# Substitutions in a nanobody against a bacterial MaoC-like protein

The target is a bacterial MaoC-like domain-containing protein. Its site combines strand residues Arg89, Phe90, Leu91 and Val132 with loop residues Ser47, Tyr48, Pro93, Tyr95, Gly127, Val128 and Leu129.

Target sequence: MTDFHVSVGECYTFSKTVSESDVYLFAGLTGDLAPNHVNEAMMAKTSYGARIAHGALLVGFMSTASTHVIGANDAENETAVSLGYDKVRFLAPVYFGDTVTVTYSIDRIDPERRRSEADIKVTNQAGVLVAVARHILKWVPNS

Starting nanobody: EVQLVESGGGLVQAGGSLRLSCVASGIDIDLGAMAWYRQPPGNERDWVATILFDEIYYADSVKGRFTVSRDNAKNTLYLQMNSLEPEDTATYYCWDSFGQIWGQGTLVTVSS

Predicted complex (target, then binder):
Amino acid sequence: MTDFHVSVGECYTFSKTVSESDVYLFAGLTGDLAPNHVNEAMMAKTSYGARIAHGALLVGFMSTASTHVIGANDAENETAVSLGYDKVRFLAPVYFGDTVTVTYSIDRIDPERRRSEADIKVTNQAGVLVAVARHILKWVPNS
Amino acid sequence: EVQLVESGGGLVQAGGSLRLSCVASGIDIDLGAMAWYRQPPGNERDWVATILFDEIYYADSVKGRFTVSRDNAKNTLYLQMNSLEPEDTATYYCWDSFGQIWGQGTLVTVSS
Repeated sequence: MTDFHVSVGECYTFSKTVSESDVYLFAGLTGDLAPNHVNEAMMAKTSYGARIAHGALLVGFMSTASTHVIGANDAENETAVSLGYDKVRFLAPVYFGDTVTVTYSIDRIDPERRRSEADIKVTNQAGVLVAVARHILKWVPNS
Repeated sequence: EVQLVESGGGLVQAGGSLRLSCVASGIDIDLGAMAWYRQPPGNERDWVATILFDEIYYADSVKGRFTVSRDNAKNTLYLQMNSLEPEDTATYYCWDSFGQIWGQGTLVTVSS
């Protein structure tokens, strides 16, 4: 068994302002055209007050953060794949124009199962926690 | 107008307890997420706990010691803090998702 590709304590951040075009591209790509995301007049009548981003879009940003961790730790003989996300929760709305920061922190490795586990927190520009998850990477032998 | 007013802070010895209150006006506290944050002196604001509908989430540093509850009739969110430690010293803030607002904060000082 080779040394493992990532270490406990590795951390990566990814930050992006969520634009109208981001949300509308995601809505068009996935077919998720719920009024929450595309109907400003309707949302103005709700407690939310305005259109909000899909919670699932934030999971896409979590995937981006994991890609940067993988890229920083080239694995010559294995390919990292996302095994899954556990305990995904959306704790506050994300509005168009909000800047979100994903913090991806490796806190466990399992070399026998070829896995790493990370804690994910997503915060907005005001420091509000908007989403959490736990991410599992699986390292699959190339041969 | 949505307003959040925190109270219940003060000086307490390590191992002691305090109960913080956040009284909301202009919004029903059970319609979305509400949260407690804290800002230690000279540091950034840290997340403490979030209540979203019937789900409650805690930061690892406070799990088992802090309890969030609410009283919808009084439109009040509570933070019960037990087994307090000097590192819990901070200004505690209430936050509401629909108003996108913070309260003014209430200072908790834990002495050894």

All structures and binding outcomes here are predictions from modelled interfaces, not measurements. Numbering is sequential along each chain rather than by an antibody scheme. Substitutions are always in the binder, and each trial is built on and compared with the best design so far.

## Trial 1: Tyr57Thr + Phe98Tyr

In CDR2, Tyr57 packs against target Arg89 and Leu91 and hydrogen-bonds to the arginine. In CDR3, Phe98 lies against target Ser47 and Tyr48. The model finds the variant far less likely to bind and cannot place it reliably. Threonine may be too short to cover the strand, though either substitution could be responsible.

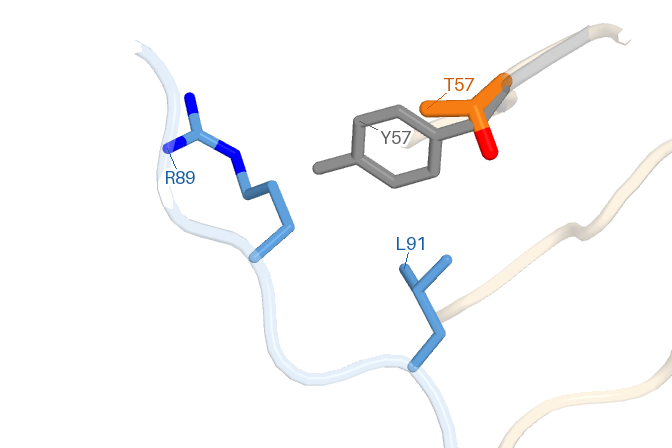
Tyr57Thr, overlaid on the earlier pose beside target Arg89 and Leu91, with the old side chain gray, the new one orange and target residues blue. Dashes in these pictures mark polar contacts in a single prediction; the text counts only contacts that most of the models share.

## Trial 2: Tyr57Leu

Tyr57, with the same strand contacts, now changes alone. Binding is predicted to be more likely, and Leu57 is carried forward. Leucine gives up the hydrogen bond but still packs against target Arg89 and Leu91. This suggests that a nonpolar fit against the leucine and the arginine's hydrocarbon stem matters more than the hydroxyl.

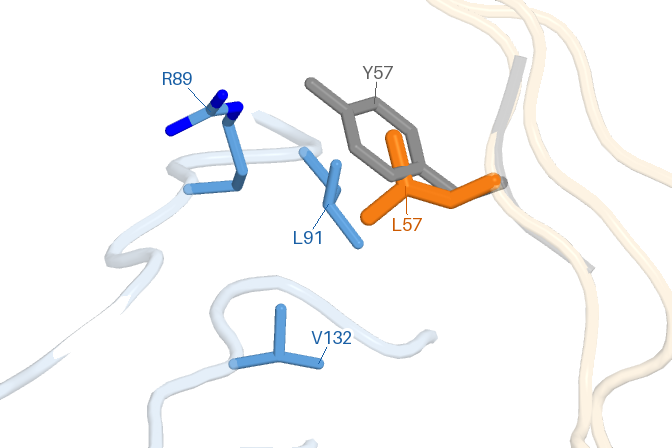
Tyr57Leu with target Arg89, Leu91 and Val132.

## Trial 3: Phe98Ser

Serine replaces the ring resting on target Ser47 and Tyr48. The modelled chance of binding is about the same, and Phe98 stays. Serine only grazes Ser47, so the aromatic contact appears dispensable.

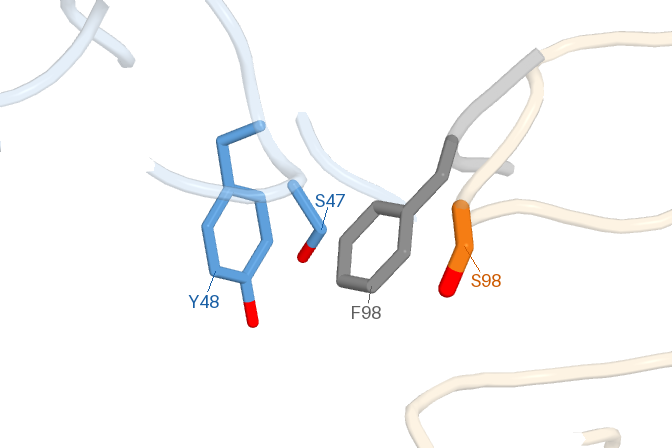
Phe98Ser with target Ser47 and Tyr48.

## Trial 4: Leu57Met + Trp95Ile + Ser97Trp + Phe98Ser

Leu57 covers target Arg89 and Leu91. In CDR3, Trp95 contacts target Ala92 and Val128, Ser97 brushes Pro93, and Phe98 meets Ser47 and Tyr48. The model rates this set less likely to bind.

Met57 retains only Leu91 and Ile95 only Val128. Trp97 takes over Ser47 and Tyr48, while Ser98 skims Pro93 and Tyr95. Binder Ala33 and Leu52 gain packing on Leu91 and Arg89, respectively. These gains may not repay the losses at 57 and 95, but no single cause is isolated.

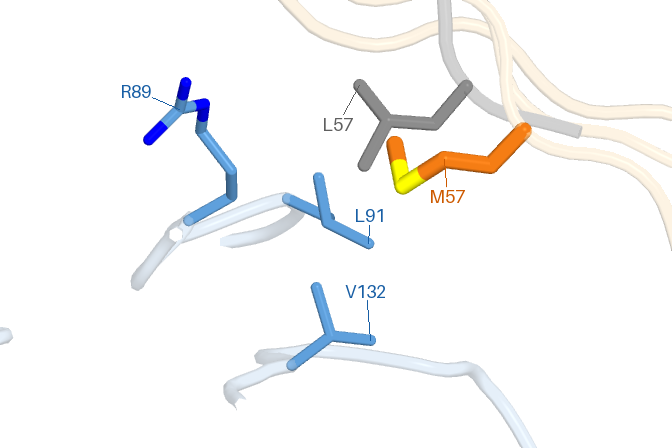
Leu57Met with target Arg89, Leu91 and Val132.

## Trial 5: Leu52Pro + Leu57Met

Both CDR2 leucines contact target Leu91, and Leu57 also reaches Arg89. Predicted binding becomes far less likely, with no dependable pose. Proline restricts the backbone and could distort CDR2, although methionine may share the blame.

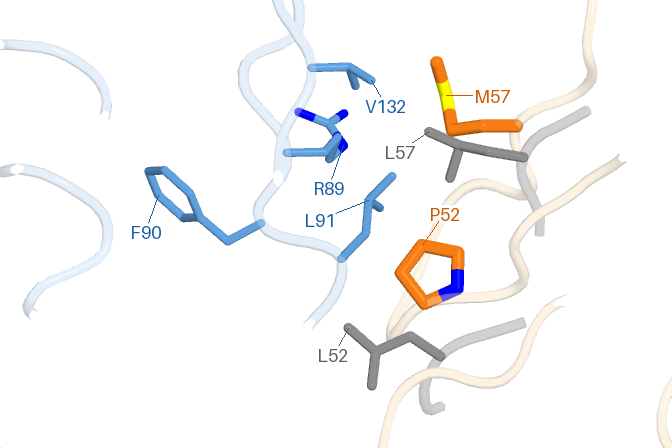
Leu57Met and Leu52Pro with target Arg89, Phe90, Leu91 and Val132.

## Trial 6: Ser97Glu + Gln100Asn

Ser97 lightly touches target Pro93, and Gln100 rests against target Tyr95. By the model, the pair is much less likely to bind. No convincing complex emerges. A charge beside these uncharged loops could be costly, or the shorter asparagine could fit poorly.

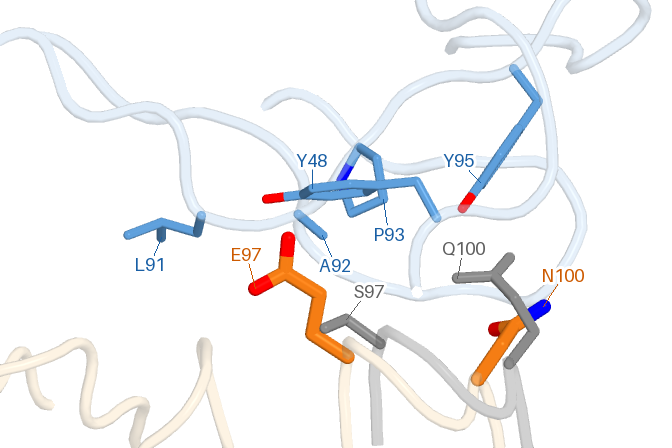
Ser97Glu and Gln100Asn with target Tyr48, Leu91, Ala92, Pro93 and Tyr95.

## Trial 7: Ala33Ile + Thr50Phe + Leu57Ile + Phe98Leu

Target Leu91 is grazed by CDR1 Ala33 and packed by CDR2 Thr50 and Leu57, which also meets Arg89. Phe98 sits against target Ser47 and Tyr48. The computed likelihood of binding falls.

Ile33 and Phe50 both pack on Leu91, Phe50 reaches Leu129, and binder Leu52 gains Arg89. However, Ile57 keeps only Arg89, and Leu98 just brushes Ser47. Added bulk around Leu91 may displace position 57 rather than improve the fit.

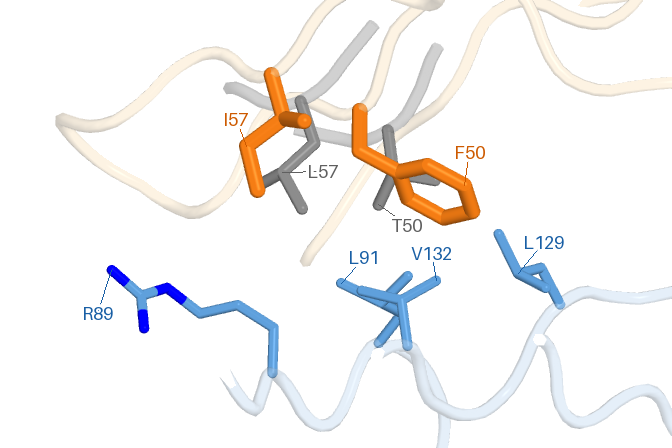
Leu57Ile and Thr50Phe with target Arg89, Leu91, Leu129 and Val132.

## Trial 8: Phe53Tyr

Phe53 in CDR2 has no consistent target contact. Adding a hydroxyl leaves the design about as likely to bind in the model, so the best design so far still carries only Tyr57Leu. Tyrosine makes glancing contact with target Tyr48, probably too little to matter.

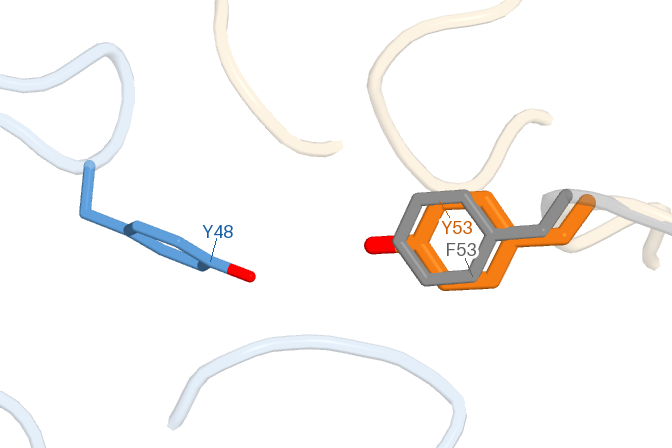
Phe53Tyr with target Tyr48.

## Trial 9: Phe53Tyr + Trp95Leu + Phe98Ser + Gln100Thr

Phe53 has no stable partner. Trp95 contacts target Ala92 and Val128, Phe98 contacts Ser47 and Tyr48, and Gln100 contacts Tyr95. The model judges this combination far more likely to bind, and all four substitutions are kept.

Leu95 holds on to Val128, and the backbone of Ser98 hydrogen-bonds to target Tyr95. Tyr53 and Thr100 lightly touch Tyr48 and Tyr95, respectively. Binder Trp47 gains packing on Leu91, and Leu52 on Arg89. A slimmer CDR3 may let the whole face settle better. Phe53Tyr and Phe98Ser were each neutral alone, which points to the other substitutions or to their combined effect.

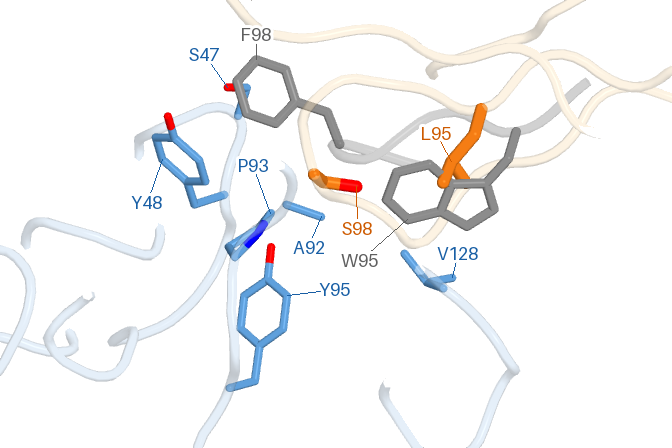
Phe98Ser and Trp95Leu with target Ser47, Tyr48, Ala92, Pro93, Tyr95 and Val128.

## Trial 10: Glu55Asp + Gly99Glu

Glu55 in CDR2 packs against target Arg89 and forms a salt bridge with it. Gly99 in CDR3 skims target Pro93 and Val128. The variant comes out far less likely to bind in the model.

Asp55 keeps the salt bridge and Glu99 grazes Ser47, but the pose shifts. Binder Tyr53 gains a hydrogen bond to Tyr48, and Ser98 packs on Pro93. Meanwhile, binder Tyr37, Trp47 and Leu52 lose their packing on Val128, Leu91 and Arg89, respectively. The shorter acid may pull the binder out of position, or glutamate may not fit where glycine did.

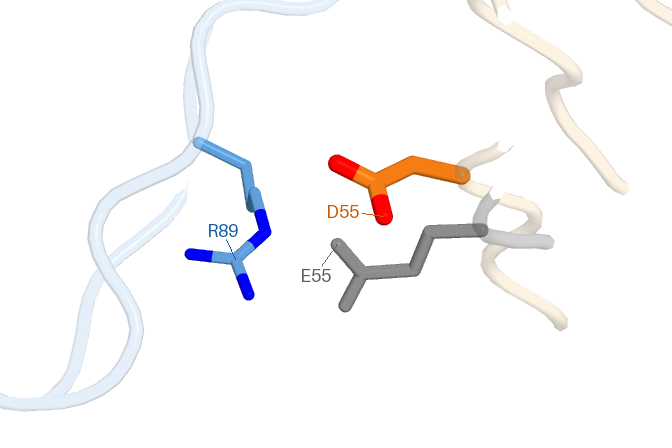
Glu55Asp with target Arg89.

## Trial 11: Asp28Ala + Ile29Val

Neither CDR1 residue makes lasting contact with the target. The model calls the variant more likely to bind, and both substitutions join the best design so far. The new residues also lack steady contacts, so the interface does not explain the gain. An effect on loop shape or charge is possible.

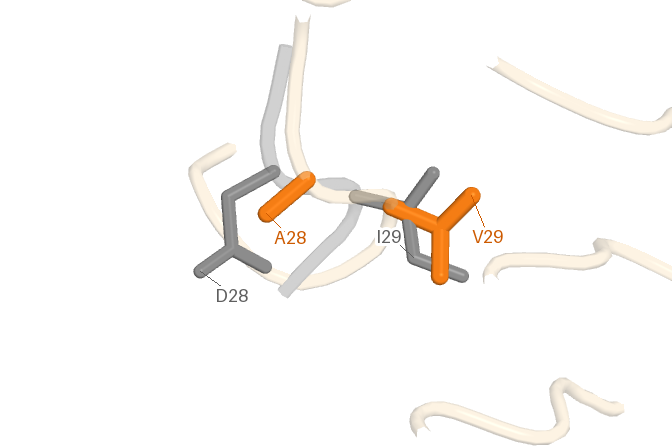
Asp28Ala and Ile29Val, with no target residue near enough to draw.

## Trial 12: Glu55Gln + Leu57Trp

Glu55 pairs with target Arg89, while Leu57 packs on Arg89 and Leu91. The predicted chance of binding drops sharply. Neutral Gln55 loses the salt bridge and finds no other partner. Trp57 keeps both contacts, but binder Trp47 loses Leu91 and Leu52 loses Arg89. Lost charge pairing and crowding by the large ring are both plausible causes.

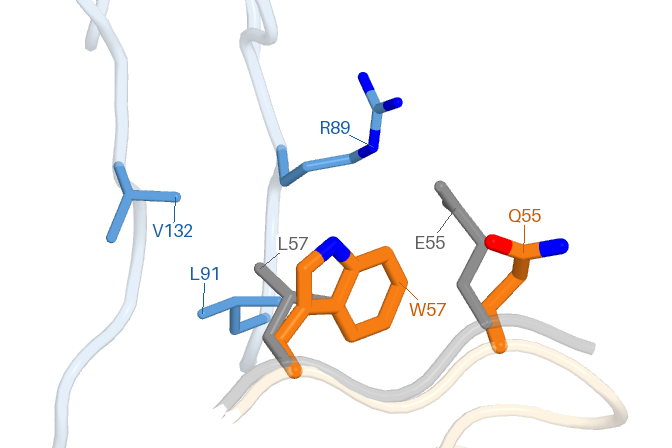
Leu57Trp and Glu55Gln with target Arg89, Leu91 and Val132.

## Trial 13: Leu52His + Leu57Ala + Leu95Val + Ser97Phe

Leu52 and Leu57 contact target Arg89, with Leu57 also on Leu91. Leu95 meets target Val128, and Ser97 brushes Ser47, Tyr48 and Pro93. This set is computed to be far less likely to bind and yields no trustworthy pose. Replacing three packing leucines with smaller or more polar residues probably erodes the interface, though Phe97 could also interfere.

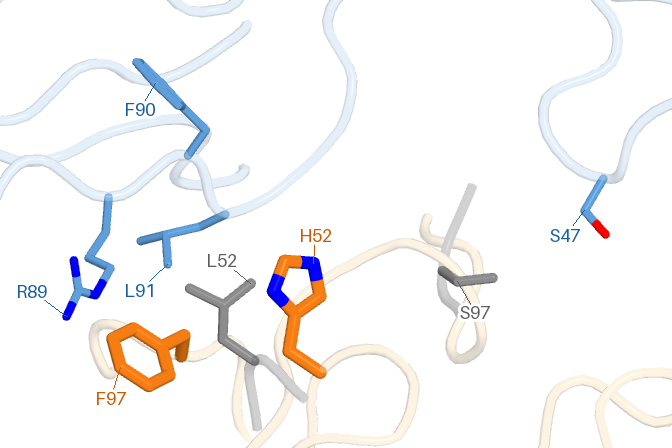
Leu52His and Ser97Phe with target Ser47, Arg89, Phe90 and Leu91.

## Trial 14: Leu31Gln + Leu52Phe

CDR1 Leu31 grazes target Ser47, and Leu52 lies against target Arg89. Binding is much less likely, according to the model. Neither replacement keeps a steady contact. The rigid ring may fit the strand poorly, or glutamine may unsettle CDR1.

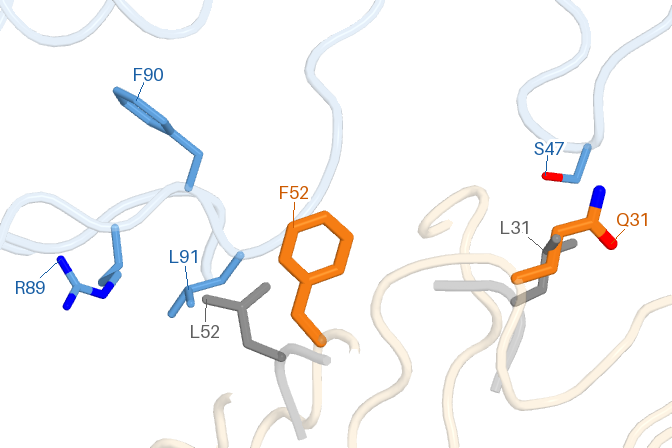
Leu52Phe and Leu31Gln with target Ser47, Arg89, Phe90 and Leu91.

## Trial 15: Ala33Trp + Thr50Ile + Leu52Met + Leu95Trp

Ala33 grazes target Leu91 and Thr50 packs against it. Leu52 contacts target Arg89, and Leu95 contacts Val128. The model makes this variant far less likely to bind and finds no reliable placement. Trp95 was accommodated in earlier designs, so the difficulty may be the combined bulk around Leu91.

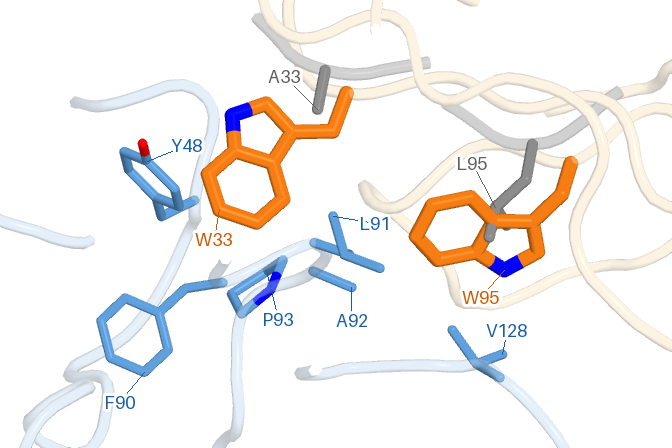
Ala33Trp and Leu95Trp with target Tyr48, Phe90, Leu91, Ala92, Pro93 and Val128.

## The best design and what the target wants

The best design comes from trial 11 and carries Asp28Ala + Ile29Val + Phe53Tyr + Tyr57Leu + Trp95Leu + Phe98Ser + Gln100Thr. It is predicted to be far more likely to bind than the starting nanobody, with a confidently modelled interface.

Final nanobody: EVQLVESGGGLVQAGGSLRLSCVASGIAVDLGAMAWYRQPPGNERDWVATILYDEILYADSVKGRFTVSRDNAKNTLYLQMNSLEPEDTATYYCLDSSGTIWGQGTLVTVSS

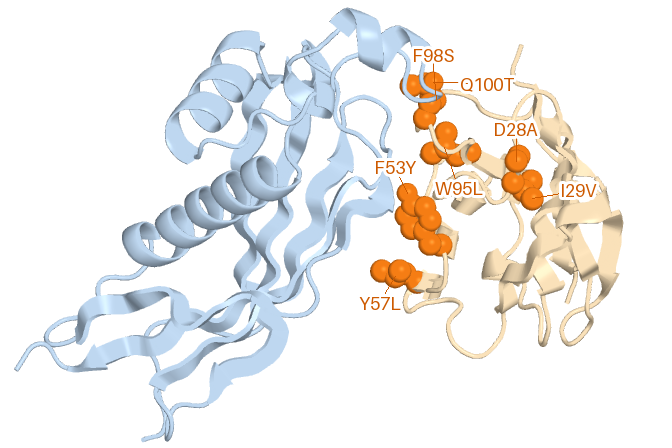
The final complex, with the target pale blue, the binder pale orange and side chains that differ from the start as orange spheres.

The predictions favor nonpolar cover for target Leu91, Val128 and Leu129. Framework aromatics supply much of it: binder Trp47 packs on Leu91 and Leu129, while Tyr37 and Trp102 pack on Val128. Tyr37 also hydrogen-bonds to the Leu129 backbone.

Along the strand, they favor compact Thr50 against target Leu91 and an acidic Glu55 paired with target Arg89, supported by Leu52 and Leu57. Leucine at 57, spanning Arg89 and Leu91, is the only gain traced to a single substitution. In CDR3, they favor a trimmed set: Leu95 on target Val128, Ser98 bonding through its backbone to target Tyr95, and a small Thr100.

The predictions argue against crowding binder positions 33 and 50, replacing Leu52 or Glu55, very short or oversized residues at 57, and acidic or bulky additions at 97 and 99. These cautions are tentative, since each comes from substitutions made together.